Student: The binder covers a largely hydrophobic surface of helices and neighbouring loops on a 2EXR domain-containing protein from Leotiomycetes.

The target sequence is MSTLSTFHVFPTLPVEIRLKIWSLLLLIPRTVVCTQNVLTDAAPRVIKVWETDTPSPPLLHVNRESRYEALAIYAPYFATPSSQRPIYLSLSQDAVRFKDSILPYIPDAPLHEIQHMVTDTKDCAYFGYYHMGTLKKMKSLRELEIYAERGSVYGGGDADRFINLLVAEFEDAMETDPGWECPKIRIIDAQTEKDLRFIEGGAKIPGWVPETVFHEYDDDY

The starting design, a 65-residue minibinder, is MSEELIDLIFGFIMEIIKAMRPFISEETYQRLVEAWSRRWREAKRKGMSEEELDEFLRELAEILR

Predicted starting complex, target first:
Amino acid sequence: MSTLSTFHVFPTLPVEIRLKIWSLLLLIPRTVVCTQNVLTDAAPRVIKVWETDTPSPPLLHVNRESRYEALAIYAPYFATPSSQRPIYLSLSQDAVRFKDSILPYIPDAPLHEIQHMVTDTKDCAYFGYYHMGTLKKMKSLRELEIYAERGSVYGGGDADRFINLLVAEFEDAMETDPGWECPKIRIIDAQTEKDLRFIEGGAKIPGWVPETVFHEYDDDY
Amino acid sequence: MSEELIDLIFGFIMEIIKAMRPFISEETYQRLVEAWSRRWREAKRKGMSEEELDEFLRELAEILR
Repeated sequence: MSTLSTFHVFPTLPVEIRLKIWSLLLLIPRTVVCTQNVLTDAAPRVIKVWETDTPSPPLLHVNRESRYEALAIYAPYFATPSSQRPIYLSLSQDAVRFKDSILPYIPDAPLHEIQHMVTDTKDCAYFGYYHMGTLKKMKSLRELEIYAERGSVYGGGDADRFINLLVAEFEDAMETDPGWECPKIRIIDAQTEKDLRFIEGGAKIPGWVPETVFHEYDDDY
Repeated sequence: MSEELIDLIFGFIMEIIKAMRPFISEETYQRLVEAWSRRWREAKRKGMSEEELDEFLRELAEILR
């Protein structure tokens, strides 16, 4: 008696225990790094596809029962007509990571459904100018982590100038669009991984206002 | 939980771990097996509550992260 194909003990294992086992083994929050790459076989056309080196959840591949349970919480994203290999995400628990340069190209479904995003920027002084519009379209976004390269600076004090400009751009965006539910934002030094700034954002409380008239901007802001 | 149920649960979990092996690193596999073996020895010695099962499954999920 006993084979691996059906887990032959299923009739004797209570179904609620089996489902508990599947569901708890699927509670694996990940950071899924998504990249946009050029499809090499499409020359001379330049066709970009979405890819990840982050492994798929293993339970999607084990057997029919595990795949069935995994698909209750993982959904396919980023498939295109040119590439039908999806990236499986559980957006209620996973963070998705992008370089800032590809943020404008995020398809509508993940754009509206991502709750936790991590992004990398080499150009934090212009991050808000280029990407605030995209962030405002991310209607489910609750948490944003920005790994910022502080760039080459010509003095220790000037290292924070560009971070302060980025903070000011978020504050201005909240003030000029009070209906926007700005996510909680952590700005993180890409080299040291230390938190540099935190923007509470998020749920607006009745009567809440940003600091409105005077914020301690550097004179060279 | 009865001894028989505990045996079925651990057997089921080990079959899942073995079936995952082609899809995970060998380091991850070894960590899963080590966690399973430690929890199995404890369960055989003193039994296992539902809360302890939840803790075990969360430990395995953390290894799979």

How do they fit together?

Tutor: The binder's first and third helices lie across the target's Ile17, Ile21, Trp22, Leu24 and Leu25, while the loop after its first helix reaches toward the target's Pro58 and His61. All structures and binding effects here are computed predictions, not experimental measurements.

Student: In the binder's third helix, Leu57 rests against the target's Lys20, Ile21, Leu24 and Leu25. What does Leu57Phe do?

Tutor: The variant scores far below the starting design, and no reliable binding arrangement emerges. A rigid aromatic ring probably cannot fit where leucine sits against the target helix.

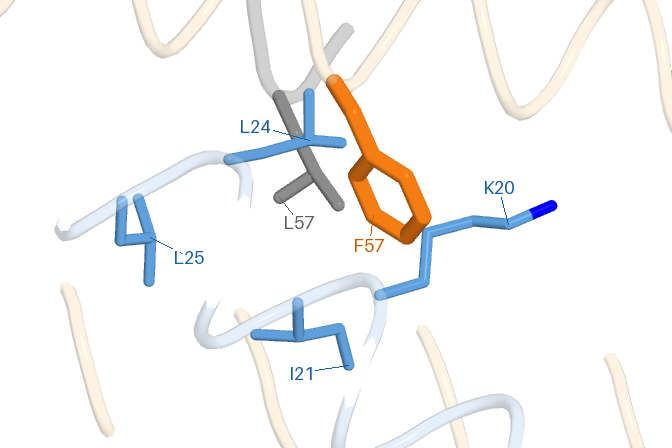
Leu57Phe beside the target's Lys20, Ile21, Leu24 and Leu25, with the old side chain gray, the new one orange and target residues blue. Throughout, dashed lines are the polar contacts of just the one model drawn; the text follows the consensus of the predictions, so the two can differ.

Student: Ala19, in the first helix, contacts the target's Val62. How does Ala19Gly fare?

Tutor: It scores above the starting design and becomes the current lead. Glycine only grazes Val62. Although it usually destabilizes helices, losing the methyl group may let this one settle more comfortably against the target.

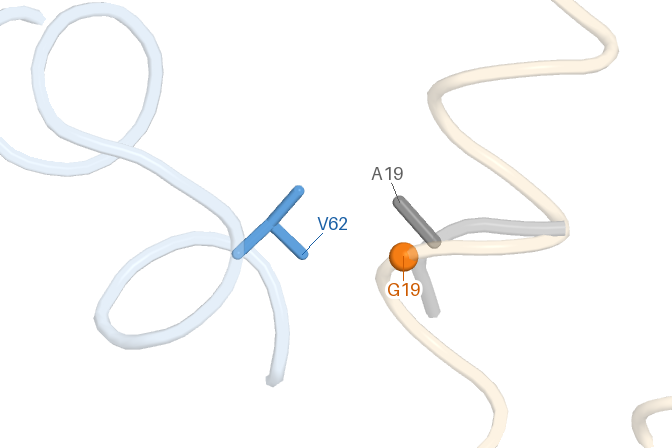
Ala19Gly near the target's Val62.

Student: The binder ends in Arg65, which lies against the target's Ile28. What about Arg65Tyr?

Tutor: That scores below the current lead. Tyrosine touches the target's Ile28 and Arg30, but the binder's Ile16 loses the target's Leu25, and its Leu64 loses Ile28. The ring may gain its contact at the expense of packing elsewhere.

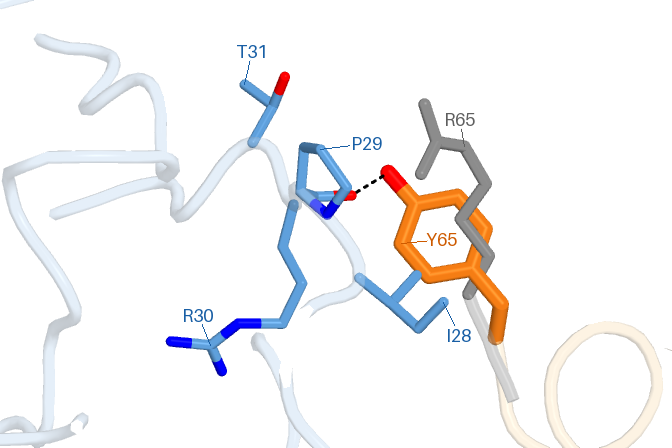
Arg65Tyr with the target's Ile28, Pro29, Arg30 and Thr31.

Student: One variant combines Phe12Ile, Leu53Trp, Arg58Leu and Ala61Val. On the target, Phe12 nestles among Leu13, Arg18, Ile21 and Trp22, Leu53 skims Ile17 and Lys20, Arg58 skims Leu24, and Ala61 meets Ile28. What happens?

Tutor: It scores far below the current lead, with no dependable placement on the target. Removing the well-surrounded Phe12 ring is a plausible cause, but so is crowding from tryptophan or valine, and the effects cannot be separated.

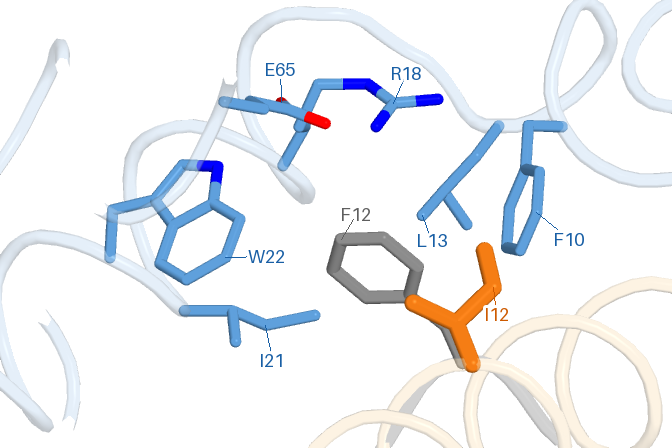
Phe12Ile, overlaid on the earlier pose, with the target's Phe10, Leu13, Arg18, Ile21 and Trp22.

Student: Leu8, in the first helix, touches Thr12 in a target loop. And Leu8Arg?

Tutor: Scoring above the current lead, it takes over, with Gly19 retained. Arginine lies against the target's Pro11, and the binder's Leu57 picks up contact with the target's Leu25. A long side chain with a charged tip probably suits this edge of the site, since it can pack while still reaching water or backbone oxygens.

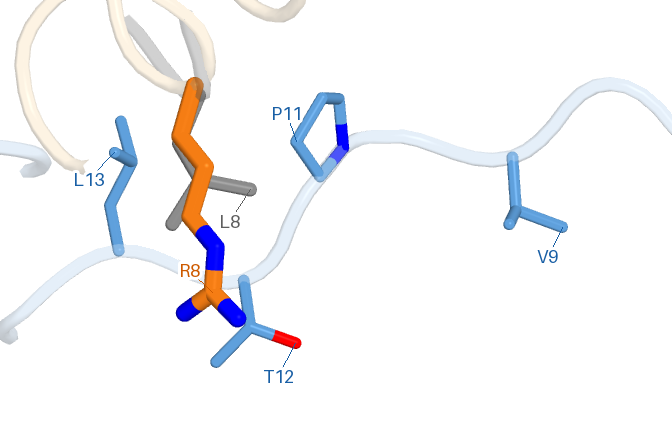
Leu8Arg beside the target's Val9, Pro11, Thr12 and Leu13.

Student: What about Glu15Lys, Ile16Thr, Leu53Phe and Ala61Tyr together? On the target, Glu15 contacts Phe10, and Ile16 contacts Phe10, Trp22 and Leu25. Leu53 brushes Ile17 and Lys20, while Ala61 brushes Leu24, Leu25 and Ile28.

Tutor: The combination scores far below the current lead. Lys15 keeps the target's Phe10, Thr16 only just reaches Leu59 and Val62, Phe53 meets Ile17 and Ile21, and Tyr61 meets Ile28. The binder's Leu57 loses Leu25, and its Arg65 loses Ile28. The new rings may prop the third helix away, though no single mutation can be blamed.

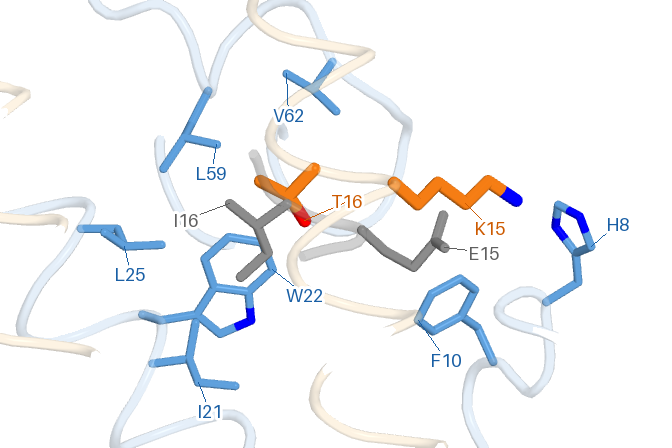
Ile16Thr and Glu15Lys with the target's His8, Phe10, Trp22, Leu25, Leu59 and Val62.

Student: The binder's Asp54 forms a salt bridge with the target's Lys20. Does Asp54Glu change anything?

Tutor: It scores about level with the current lead and is not adopted. Glutamate keeps the bridge and adds contact with the target's Leu24. The shared negative charge probably matters more than the length.

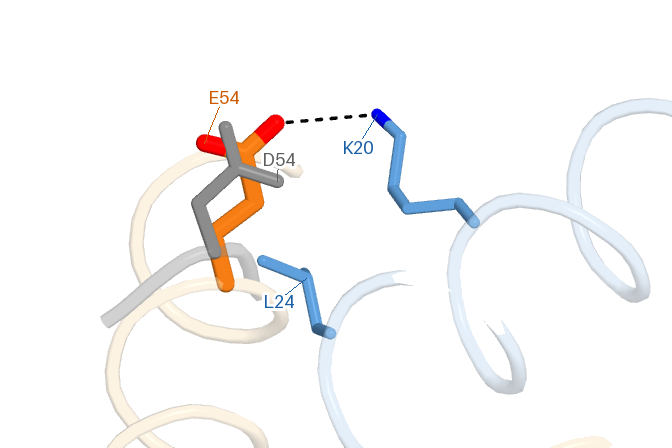
Asp54Glu with the target's Lys20 and Leu24.

Student: Back at the binder's Arg65, against the target's Ile28, how does Arg65Leu do?

Tutor: This variant scores below the current lead. Leucine still touches Ile28, so the contacts don't explain the drop. Together with the tyrosine result, it suggests that the exposed chain end prefers a flexible, charged residue.

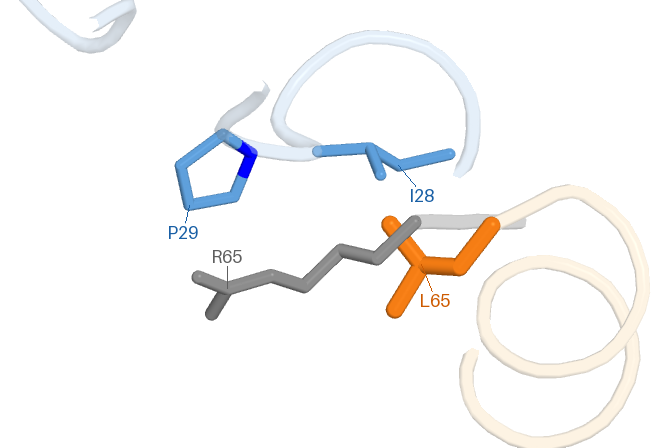
Arg65Leu beside the target's Ile28 and Pro29.

Student: The binder's Gly19 makes only glancing contact with the target's Val62. What comes of Gly19Pro?

Tutor: The result scores far below the current lead, even though proline makes fuller contact with Val62. Proline lacks the backbone hydrogen that a helix needs and may distort this one. Alanine also trails glycine, so space may be tight here.

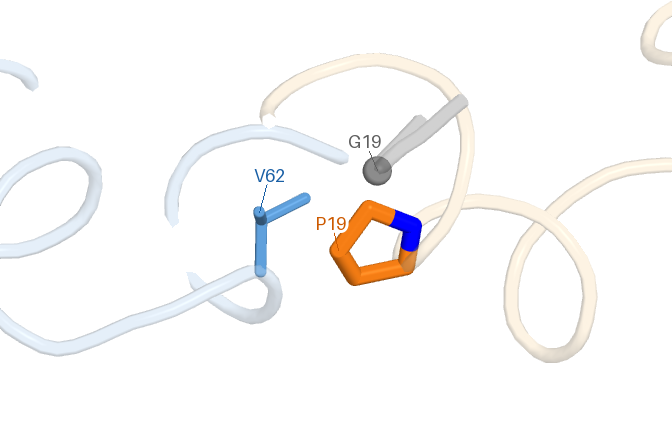
Gly19Pro next to the target's Val62.

Student: Leu60, in the third helix, lightly touches the target's Leu25. And Leu60Phe?

Tutor: It scores below the current lead. The ring does settle against Leu25, so the added contact is no guide to the outcome. Its bulk might disturb packing between the binder's own helices.

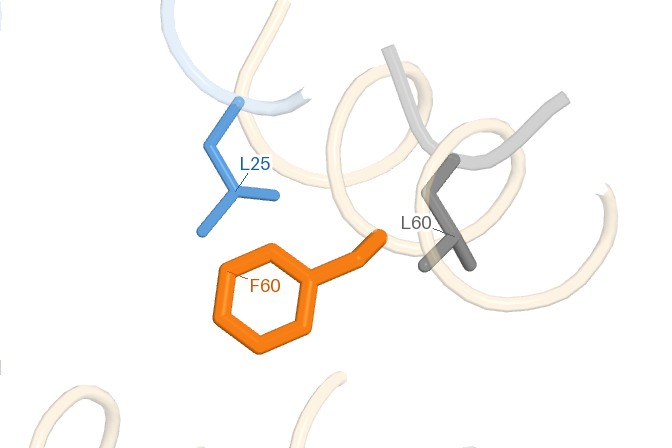
Leu60Phe near the target's Leu25.

Student: The binder's Leu57 still sits against the target's Lys20, Ile21, Leu24 and Leu25. What does Leu57Asn do?

Tutor: Asparagine scores far below the current lead and leaves no credible pose. It is near leucine in size, but burying its amide against hydrophobic side chains would probably cost hydrogen bonds to water without replacing them.

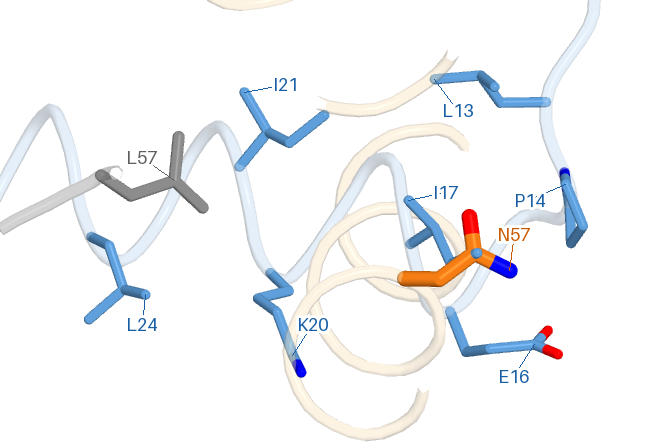
Leu57Asn, overlaid on the earlier pose, with the target's Ile17, Lys20, Ile21 and Leu24.

Student: Phe23, in the binder's loop, leans on the target's Pro58 and His61. How about Phe23Met?

Tutor: That variant scores far below the current lead. Methionine reaches the same partners, but the binder's Leu57 loses the target's Leu25. A flat ring probably anchors against proline and histidine better than a flexible chain does.

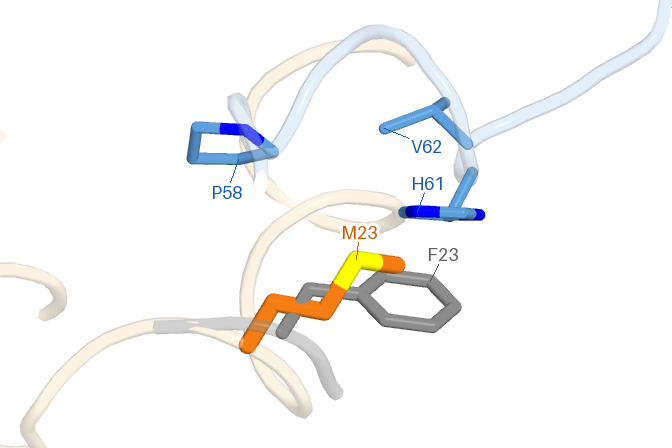
Phe23Met with the target's Pro58, His61 and Val62.

Student: Another variant carries Ile16Thr, Ser37Gly, Arg39Trp and Asp54Glu. Ile16 contacts the target's Phe10, Trp22 and Leu25, and Asp54 pairs with its Lys20. Ser37 and Arg39, in the binder's second helix, have no lasting contact with the target. How does it compare?

Tutor: It scores above the current lead and replaces it, so all four mutations carry forward. Thr16 keeps only the target's Trp22, while Glu54 holds the salt bridge and touches Leu24. The binder's Leu57 lets go of Lys20, and Gly37 and Trp39 still make no steady contact. These changes don't clearly explain the gain. Asp54Glu is neutral alone, and Ile16Thr also appears in a poor variant, so none earns individual credit.

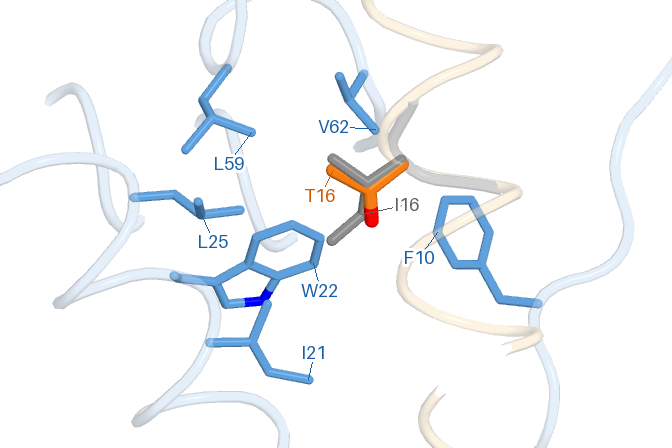
Ile16Thr among the target's Phe10, Ile21, Trp22, Leu25, Leu59 and Val62.

Student: What about Leu5Thr, Glu15Gln, Met20Tyr and Arg58Pro? On the target, Leu5 touches Ile17, Glu15 hydrogen-bonds to His8 and lies along Val9 and Phe10, Met20 meets Pro58 and Val62, and Arg58 meets Leu24.

Tutor: Together they score far below the current lead, and the binder shifts. Thr5, Gln15 and the binder's new Pro58 have no stable target contact, while Tyr20 reaches the target's Leu25, Ile28, Pro58 and Leu59. The binder's Phe12 gains Val62, and its Phe23 gains Arg30 and Pro55. However, its Ile9 loses Ile17, and its Arg8 loses Pro11 and a hydrogen bond to the Thr12 backbone. Tyrosine's bulk or proline in the third helix could be responsible, but neither is isolated.

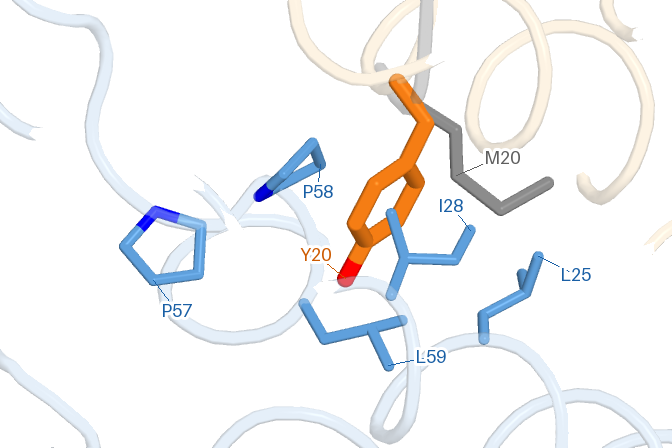
Met20Tyr, with the old binder overlaid on the new pose, near the target's Leu25, Ile28, Pro58 and Leu59.

Student: The binder's Leu57 now contacts the target's Ile21, Leu24 and Leu25. What happens with Leu57His?

Tutor: Histidine scores far below the current lead. It keeps those neighbours, and the binder's Ala61 gains the target's Ile28. Yet in the first helix, Leu5 loses the target's Ile17, Glu15 loses Phe10, and Arg8 loses its bond to Thr12. Given phenylalanine and asparagine, this spot seems to need both leucine's shape and its nonpolar character.

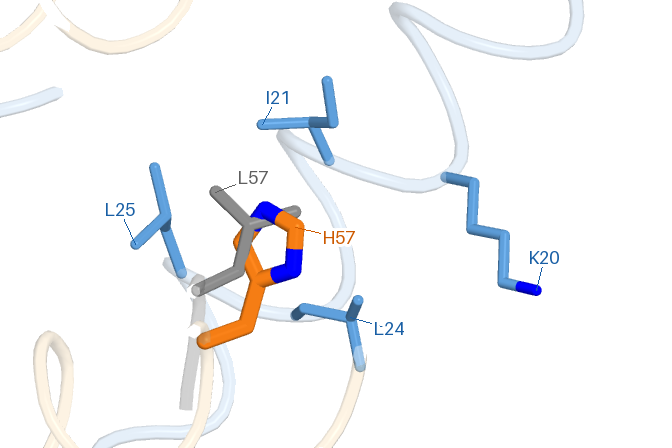
Leu57His against the target's Lys20, Ile21, Leu24 and Leu25.

Student: Which design comes out best overall?

Tutor: The one with Leu8Arg, Ile16Thr, Ala19Gly, Ser37Gly, Arg39Trp and Asp54Glu. It scores far above the starting design, and its interface is predicted with confidence.

Its sequence is MSEELIDRIFGFIMETIKGMRPFISEETYQRLVEAWGRWWREAKRKGMSEEELEEFLRELAEILR

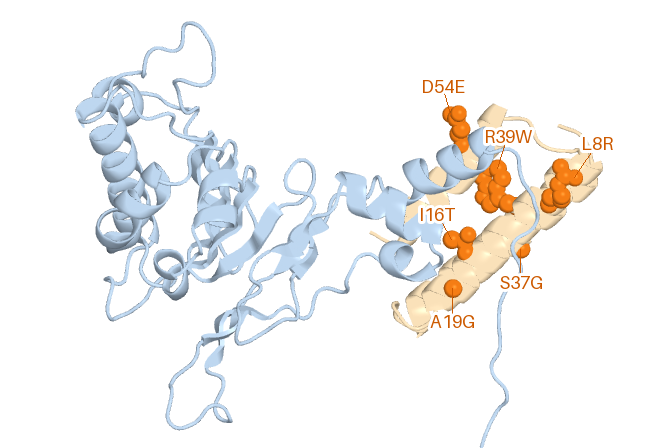
The final complex, with the target pale blue, the binder pale orange and side chains that differ from the start as orange spheres.

Student: So what does this target want from a binder?

Tutor: The predictions favor a snug hydrophobic centre. The binder's Leu57 fits the target's Ile21, Leu24 and Leu25, and its aromatic Phe23 covers Pro58 and His61. Its Phe12 sits among the target's Phe10, Leu13, Arg18, Ile21 and Trp22, though that ring is never changed alone. Glycine is preferred at binder position 19, facing the target's Val62.

Around the rim, the predictions favor charged side chains: Arg8 by the target's Pro11 and Thr12, Arg65 by its Ile28 and Pro29 backbone, and either acid at position 54 for its Lys20. The binder's Glu50 also pairs with Lys20, and its Glu15 hydrogen-bonds to the target's His8.

They disfavor rings or polar groups at binder position 57, extra bulk at 60, methionine at 23, proline at 19, and leucine or tyrosine at 65. Added contact alone does not reliably improve predicted binding to this surface.